Designing a minibinder against the sulfurtransferase GlpE

The starting design is a 71-residue minibinder that rests two helices, and the loop between them, against the bacterial thiosulfate sulfurtransferase GlpE.

Starting design: MTKEEIIEFFEKQMTGKQLEELYSYMKNRQKMLNLIYDVLEDKGEDPDDEDNGLYHEFMYMLSKWLEIKNQ

Target: MNDQKPFSPQDIRPAAGYAGDITPQKAWEWVHQDKALLIDVRTSAELAWVGYVPGGVHIAWKEWPGMVGNEQFDHRLEEVAPDLTRPLLFLCRSGQRSVFAAQRATALGYTAAYNILDGFEGVLDAHGHRNTVSGWRSLDLPWQQG

Computed backbone of the complex, before any changes:
């Protein structure tokens, strides 16, 4: 069946500067089938308090205090993904930091670096809250809380 | 970091009513997250700014609170 939702038949959309944007549902399918590596680029505190995806790798893009860029990002990425053709799926809070991470990975030579749309918590809803209308957690995809 | 330092941070950022809500939500993290977003709005902070310092300072303090509770 060819169901034309915004992301259903085009769950992966190419982008300039990285391989593309991918929906959380498709990202989970790739991870579950062992076809891609999920990399959470949120702060350590966000993983500890808000929750995380089991089986993913954590490489913060920035850290608190100060939201300082992670000087070890490139090195950690090369350690966990020495194969530059391995698909990488970057996850952040709402899909913004993970674009920068995907672009950086692409500049390092990774050929299949993707941004996971809407991130872990998703977009703000009508009440100014998250984890309701979009994102990994609101879609009931696998996640844990510490 | 001490419990007293964490509490001092909460007291600096929240009204007395918000503090009462925070303590009543200690076992429901989503309600605490919603409260934190409400505090950001009340203070005129941009919740869409991925680098928002107050948001990340709250997450940091809550993660440290969790560490103390687990000790």
């Amino acid at each position: 069946m060819n169901d034309q939702k915004p992301f259903s038949p085009q769950d992966i959309r190419p982008a300039a500067g990285y391989a593309g944007d991918i929906t959380p549902q498709k990202a989970w399918e790739w991870v579950h089938q062992d076809k891609a590596l999920l990399i959470d680029v949120r702060t350590s505190a966000e993983l500890a308090w808000v929750g995380y995806v089991p089986g993913g790798v954590h490489i913060a893009w920035k850290e608190w205090p100060g939201m300082v860029g992670n000087e070890q990002f490139d090195h950690r990425l090369e350690e966990v993904a020495p194969d530059l053709t391995r698909p990488l799926l970057f996850l952040c809070r709402s899909g913004q930091r993970s674009v920068f991470a995907a672009q950086r990975a692409t500049a390092l030579g990774y050929t299949a670096a993707y941004n996971i749309l809407d991130g872990f918590e998703g977009v703000l809803d009508a009440h100014g809250h998250r984890n309701t209308v979009s994102g990994w957690r609101s879609l009931d995809l696998p996640w844990q809380q510490g | 970091m001490t419990k007293e330092e964490i509490i001092e941070f909460f007291e600096k950022q929240m009204t007395g009513k918000q503090l009462e809500e925070l303590y009543s939500y200690m076992k429901n993290r989503q309600k605490m997250l919603n409260l934190i977003y409400d505090v950001l709005e009340d203070k005129g902070e941009d919740p869409d700014d991925e680098d928002n310092g107050l948001y990340h300072e709250f997450m940091y303090m809550l993660s440290k609170w969790l560490e103390i509770k687990n000790q």

All structures and changes in binding described here are computed predictions, and none has been checked by measurement.

On the binder's helix 3, Arg29, Met32 and Leu33 gather around the target's Trp49 and Val50, while Gln30, Asn34, Tyr37 and Asp38 face the region around target His129 and Arg130. The binder's loop sets Glu50 against the target's stretch from Arg93 to Arg97. From helix 4, binder His56, Glu57 and Tyr60 meet target Trp64, and binder Leu62 and Leu66 lean on target Trp49. Each round makes an edit to the best design so far, called the parent, and is judged against it.

1. What is the expected binding outcome of Glu50Ile? Result: Probably greatly diminished binding, so the parent stays. In the binder's loop, Glu50 forms a salt bridge with target Arg97, hydrogen-bonds to target Ser94 and lies against target Arg93 and Gln96. Isoleucine has neither a charge nor a side chain that can hydrogen-bond. The variant cannot be placed reliably on the target, which suggests that these polar contacts help anchor the whole binder.

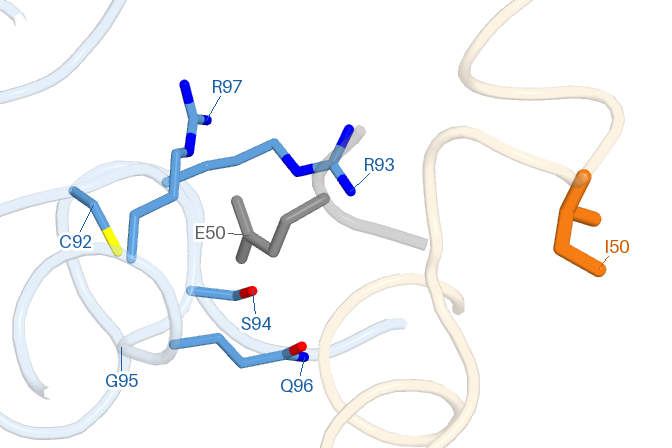
Glu50Ile is overlaid on the parent's pose, with the old side chain in gray, the new one in orange and target residues Cys92 to Arg97 in blue. Only one of the repeated predictions is pictured each time, with dashes for its possible hydrogen bonds; the text follows the consensus of the predictions, so the two can differ.

2. How would Glu50Asp change the binder's engagement with the target? Result: It is predicted to leave engagement about unchanged, and the edit is not kept. The shorter acid gives up the hydrogen bond to target Ser94, but forms salt bridges with target Arg93 and Arg97 and bonds to the latter's backbone. Binder Tyr37 also switches a hydrogen bond from target Glu121 to Arg93. In this parent, keeping the negative charge appears to be enough.

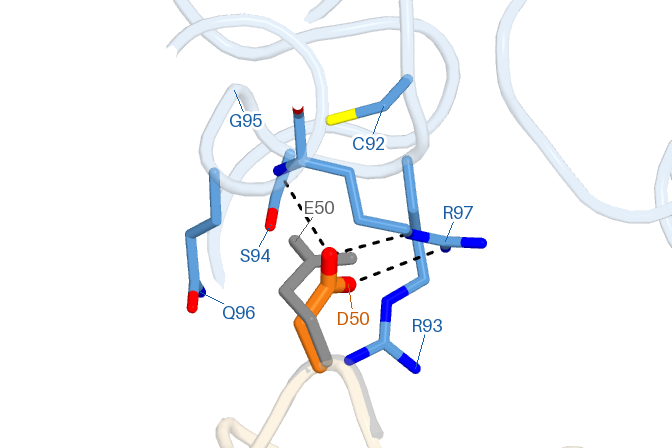
Glu50Asp is shown beside target residues Cys92 to Arg97.

3. Does His56Asn improve binding, or is it a liability? Result: It is a predicted liability, and histidine stays. Both side chains reach from helix 4 to target Trp64 and Met67, though a small amide may cover them less well than a ring. Elsewhere, binder Tyr37 and Tyr55 lose their hydrogen bonds to target Glu121, and Tyr55 no longer nestles against target Glu46. New contacts, from binder Asp51 to target Met67 and binder Met59 to target Trp49, apparently do not compensate.

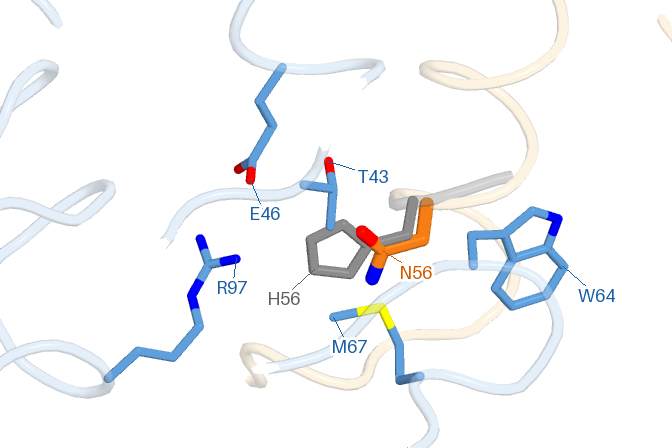
His56Asn is shown with target Thr43, Glu46, Trp64, Met67 and Arg97.

4. How would you characterise the binding outcome of Met32Val? Result: Greatly improved binding is predicted, and this variant becomes the parent. Valine, like methionine, touches target Trp49 from helix 3. Around it, binder Met59 now reaches that tryptophan, the backbone of binder Arg29 hydrogen-bonds to it, and binder Tyr37 bonds to target Arg93. A compact side chain plausibly lets both helices settle around the indole ring. The tyrosine bonds to target Glu121 vanish here too, so their loss alone is unlikely to explain round 3.

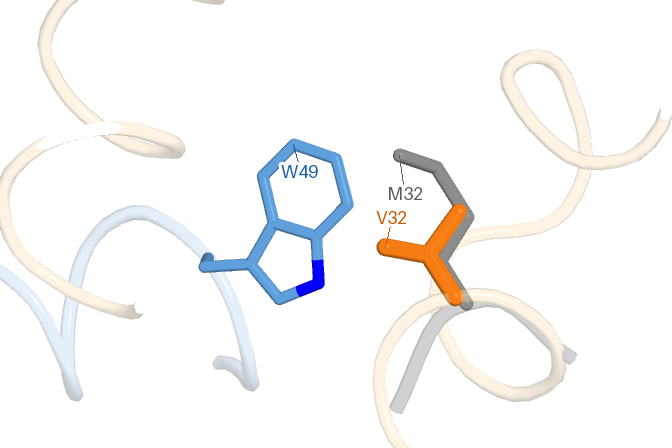
Met32Val is shown next to target Trp49.

5. What binding outcome should we expect from Ser63Ala? Result: Probably unchanged binding, so serine remains. On helix 4, either residue sits against target Ala45, and no other contact shifts. The partner here offers only a methyl side chain, so the serine hydroxyl seems to contribute little.

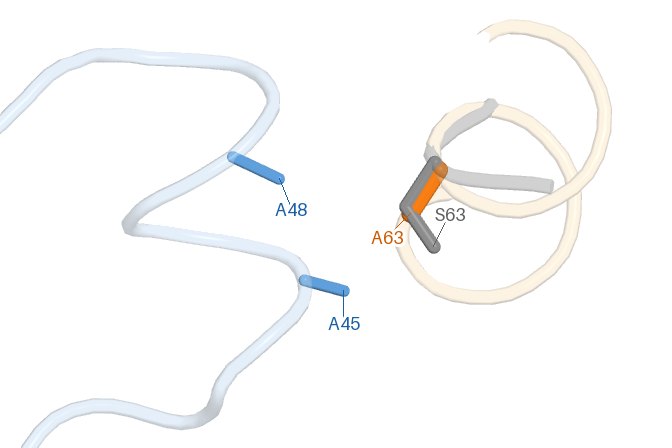
Ser63Ala is shown with target Ala45 and Ala48.

6. How would Arg29Phe alter engagement with the target? Result: It weakens the modelled engagement and is set aside. From helix 3, arginine hydrogen-bonds to the backbone of target Ala48 and Gly146, while its own backbone bonds to target Trp49. Phenylalanine still lies against target Trp49 and Gln145, but all those bonds disappear, and binder Leu33 slips from target Val50 to Trp49. This site seems to need hydrogen bonding as well as surface contact.

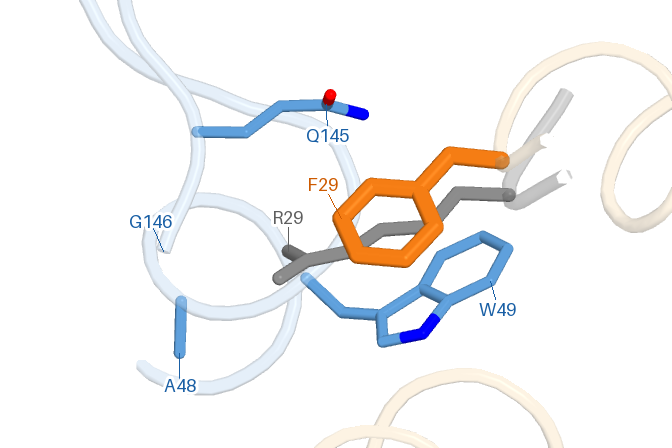
Arg29Phe is shown among target Ala48, Trp49, Gln145 and Gly146.

7. Is Glu50Tyr an improvement or a liability? Result: It is predicted to be a severe liability, and the parent stands. The binder's glutamate now bonds to the backbone of target Gln96 and Arg97, in addition to its Ser94 bond and Arg97 salt bridge. With tyrosine, no dependable bound arrangement emerges. A neutral hydroxyl on a bulky ring is presumably a poor substitute for a carboxylate.

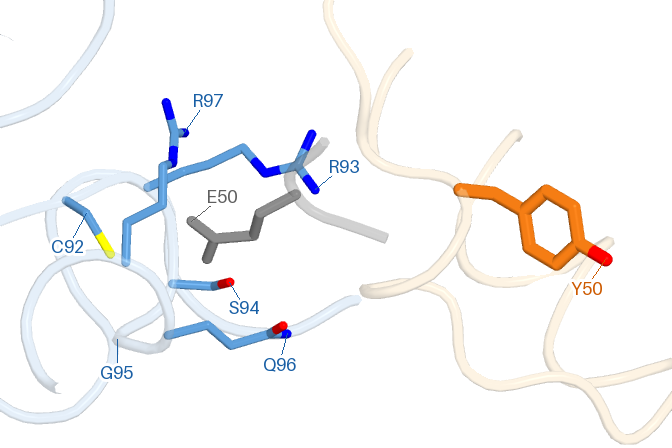
Glu50Tyr is overlaid on the parent's pose beside target Cys92 to Arg97.

8. How should we characterise binding after Glu50Trp? Result: Greatly impaired binding is expected, so glutamate stays. Again the binder's position on the target is uncertain, leaving no new contacts to interpret. Tryptophan is large and cannot replace the salt bridge to target Arg97. Together with isoleucine and tyrosine, it points to a site that wants an acid, as backbone NH groups and nearby arginines often do.

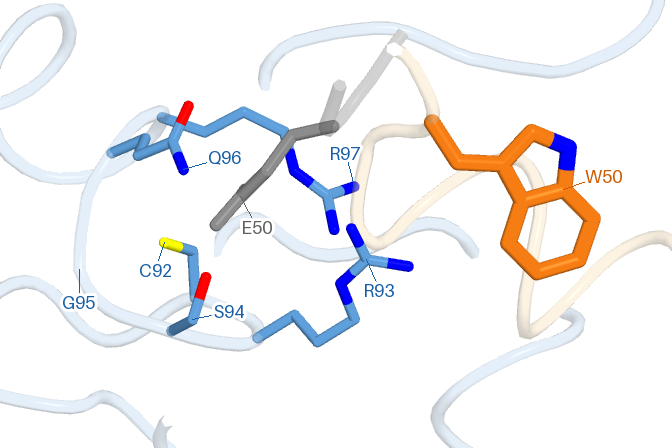
Glu50Trp is overlaid on the parent's pose beside target Cys92 to Arg97.

9. What is the likely binding outcome of Glu57Met? Result: Probably unchanged binding, and the edit is not carried forward. Both residues rest against target Trp64 from helix 4, with the remaining interface undisturbed. The contact may depend on the hydrocarbon stretch the two side chains share, with the charge mattering little.

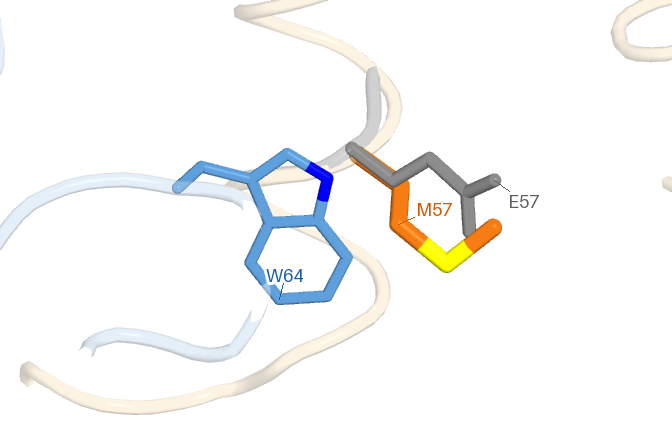
Glu57Met is shown next to target Trp64.

10. How would Pro47Thr change the binder's engagement? Result: It strengthens predicted engagement and joins Val32 in the parent. This loop position keeps its backbone hydrogen bonds to target Arg93 and Arg130 but loses touch with target Leu124. Its neighbour, binder Asp48, trades a salt bridge with target Arg130 for a hydrogen bond to target Gln96. Binder Leu33 and Asp38 gain close contact with target Trp49 and His129, respectively. Removing proline's rigid ring may let the loop seat itself better.

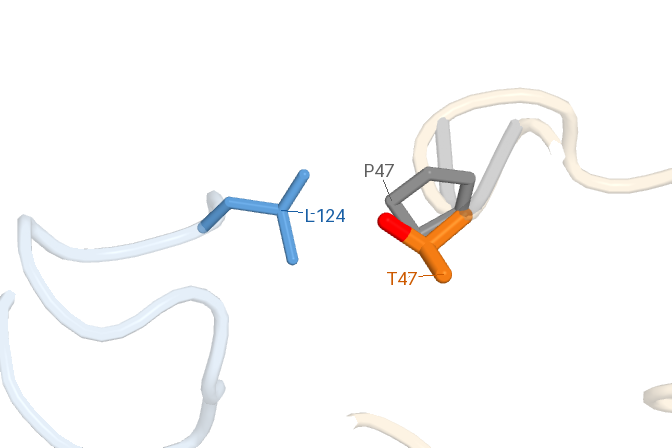
Pro47Thr is shown with target Leu124.

11. In this new parent, does Glu50Asp improve binding, or is it a liability? Result: This time it is a predicted liability, and it is dropped. Glutamate now hydrogen-bonds along the target's backbone from Ser94 through Arg97. Aspartate pairs with target Arg93 and Arg97, but of those backbone bonds it keeps only the one to Arg97. Binder Asp48 also returns from target Gln96 to Arg130. The edit that was neutral in round 2 probably costs more here because glutamate's extra reach is being put to fuller use.

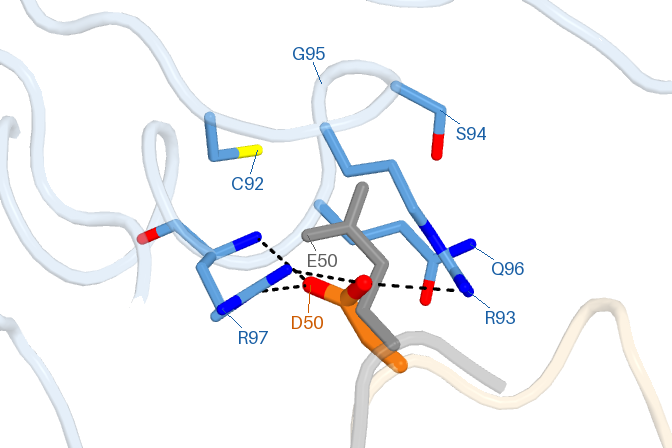
Glu50Asp is shown with target residues Cys92 to Arg97.

12. How would you describe the binding outcome of Leu33Phe? Result: Greatly impaired binding is predicted, so leucine is retained. On helix 3, leucine fits against target Trp49 and Val50, whereas phenylalanine meets target Val50 and Glu121. Binder Arg29 loses hydrogen bonds with target Ala48 and Trp49, and binder Gln30 loses its bond to target Asn131. Although binder Tyr37 and Asp48 gain contacts, the larger ring seems to push this part of the helix out of place.

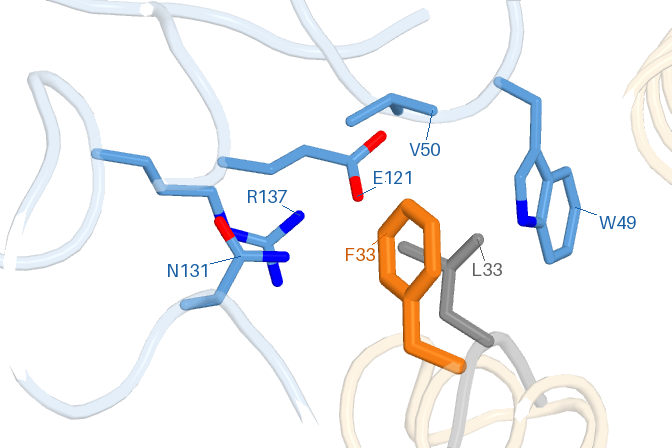
Leu33Phe is shown among target Trp49, Val50, Glu121, Asn131 and Arg137.

13. What is the expected binding outcome of Glu21Leu? Result: Probably improved binding, and the edit enters the parent alongside Val32 and Thr47. Position 21 lies on the binder's helix 2, where neither residue makes lasting contact with the target, so the contacts do not explain the gain. Leucine might stabilise the binder's own fold, but that is conjecture.

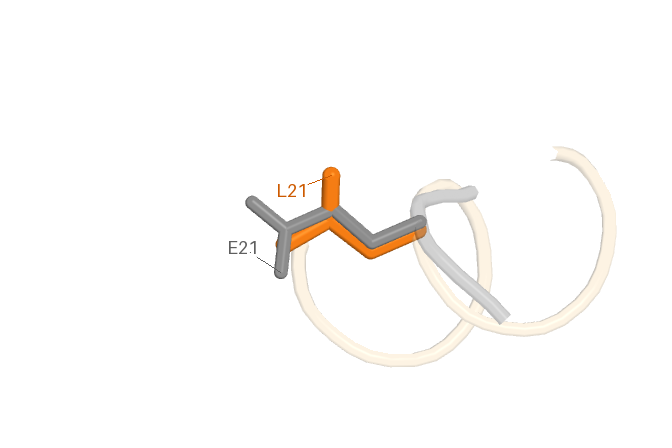
Glu21Leu is shown with no target residue near enough to draw.

14. What would Leu62Ala do to engagement with the target? Result: It weakens the computed engagement, and the parent is kept. Alanine still touches target Trp49 from helix 4, but binder Arg29 loses its hydrogen bond to that residue's backbone. Leucine's larger nonpolar surface probably covers the ring better and steadies its surroundings. A smaller side chain was favored at binder position 32, but the lesson does not extend to every neighbour of this tryptophan.

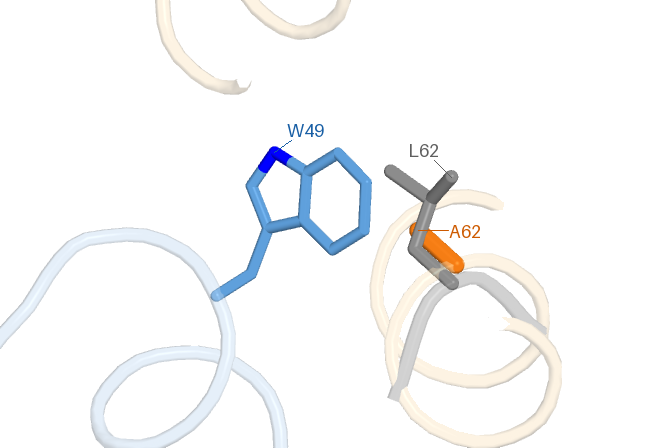
Leu62Ala is shown next to target Trp49.

15. Does Arg29His improve binding, or is it a liability? Result: Neither; it is predicted to be neutral, and arginine stays. Histidine loses the bonds to target Ala48 and Gly146, yet keeps those to target Trp49 and adds one to target Gln145, while lying against both. Binder Tyr37 and Tyr55 regain their bonds to target Glu121. Set beside phenylalanine in round 6, this suggests that a ring is acceptable here if it can hydrogen-bond.

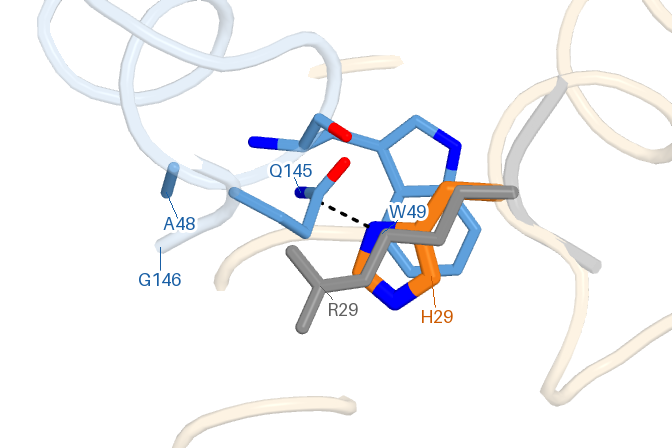
Arg29His is shown among target Ala48, Trp49, Gln145 and Gly146.

16. How would you characterise the binding outcome of Gly53Leu? Result: Essentially unchanged binding is predicted, so glycine remains. On helix 4, glycine only grazes target Trp64, while leucine reaches target Trp64, Gly66 and Met67. Meanwhile, binder Tyr55 loses both its hydrogen bond and its close contact with target Glu46. The gain at one spot may be cancelled by the loss at the other.

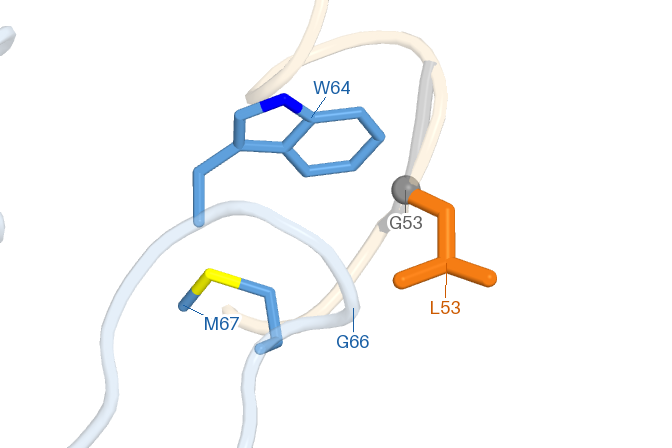
Gly53Leu is shown with target Trp64, Gly66 and Met67.

The best design overall is the parent from round 13, carrying Glu21Leu, Met32Val and Pro47Thr. It is predicted to bind far better than the start, and its interface is modelled with confidence.

Final design: MTKEEIIEFFEKQMTGKQLELLYSYMKNRQKVLNLIYDVLEDKGEDTDDEDNGLYHEFMYMLSKWLEIKNQ

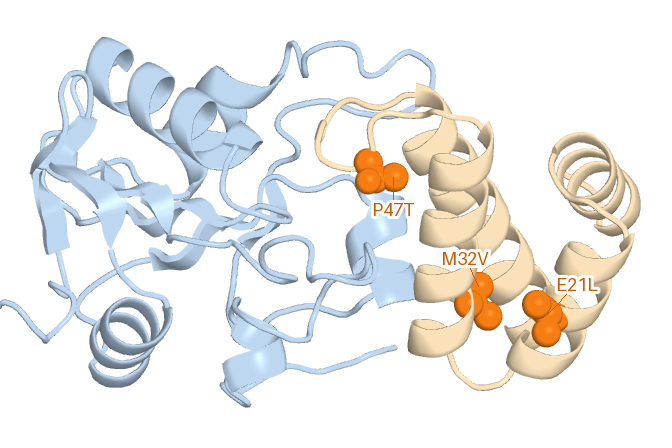
The whole final complex is shown with the target in pale blue, the binder in pale orange and the side chains that differ from the start as orange spheres.

What, then, does GlpE want from a binder? The predictions favor an acid at binder position 50, facing the backbone and arginines of the target's Arg93 to Arg97 stretch. With the favored threonine at binder position 47, glutamate does better there than aspartate.

Around target Trp49 and Val50, they favor carefully sized nonpolar side chains on the binder: valine at 32 and leucine at 33 and 62. Beside these, position 29 does best with a hydrogen-bonding residue such as arginine or histidine. Against target Trp64 and Met67, histidine is preferred to asparagine at binder position 56. Away from the interface, binder Leu21 is favored for reasons that remain unclear, while binder positions 53, 57 and 63 tolerate the edits tried without benefiting.

The binder choices that the predictions discourage are bulky uncharged residues at 50, phenylalanine at 29 or 33, and trimming Leu62 to alanine.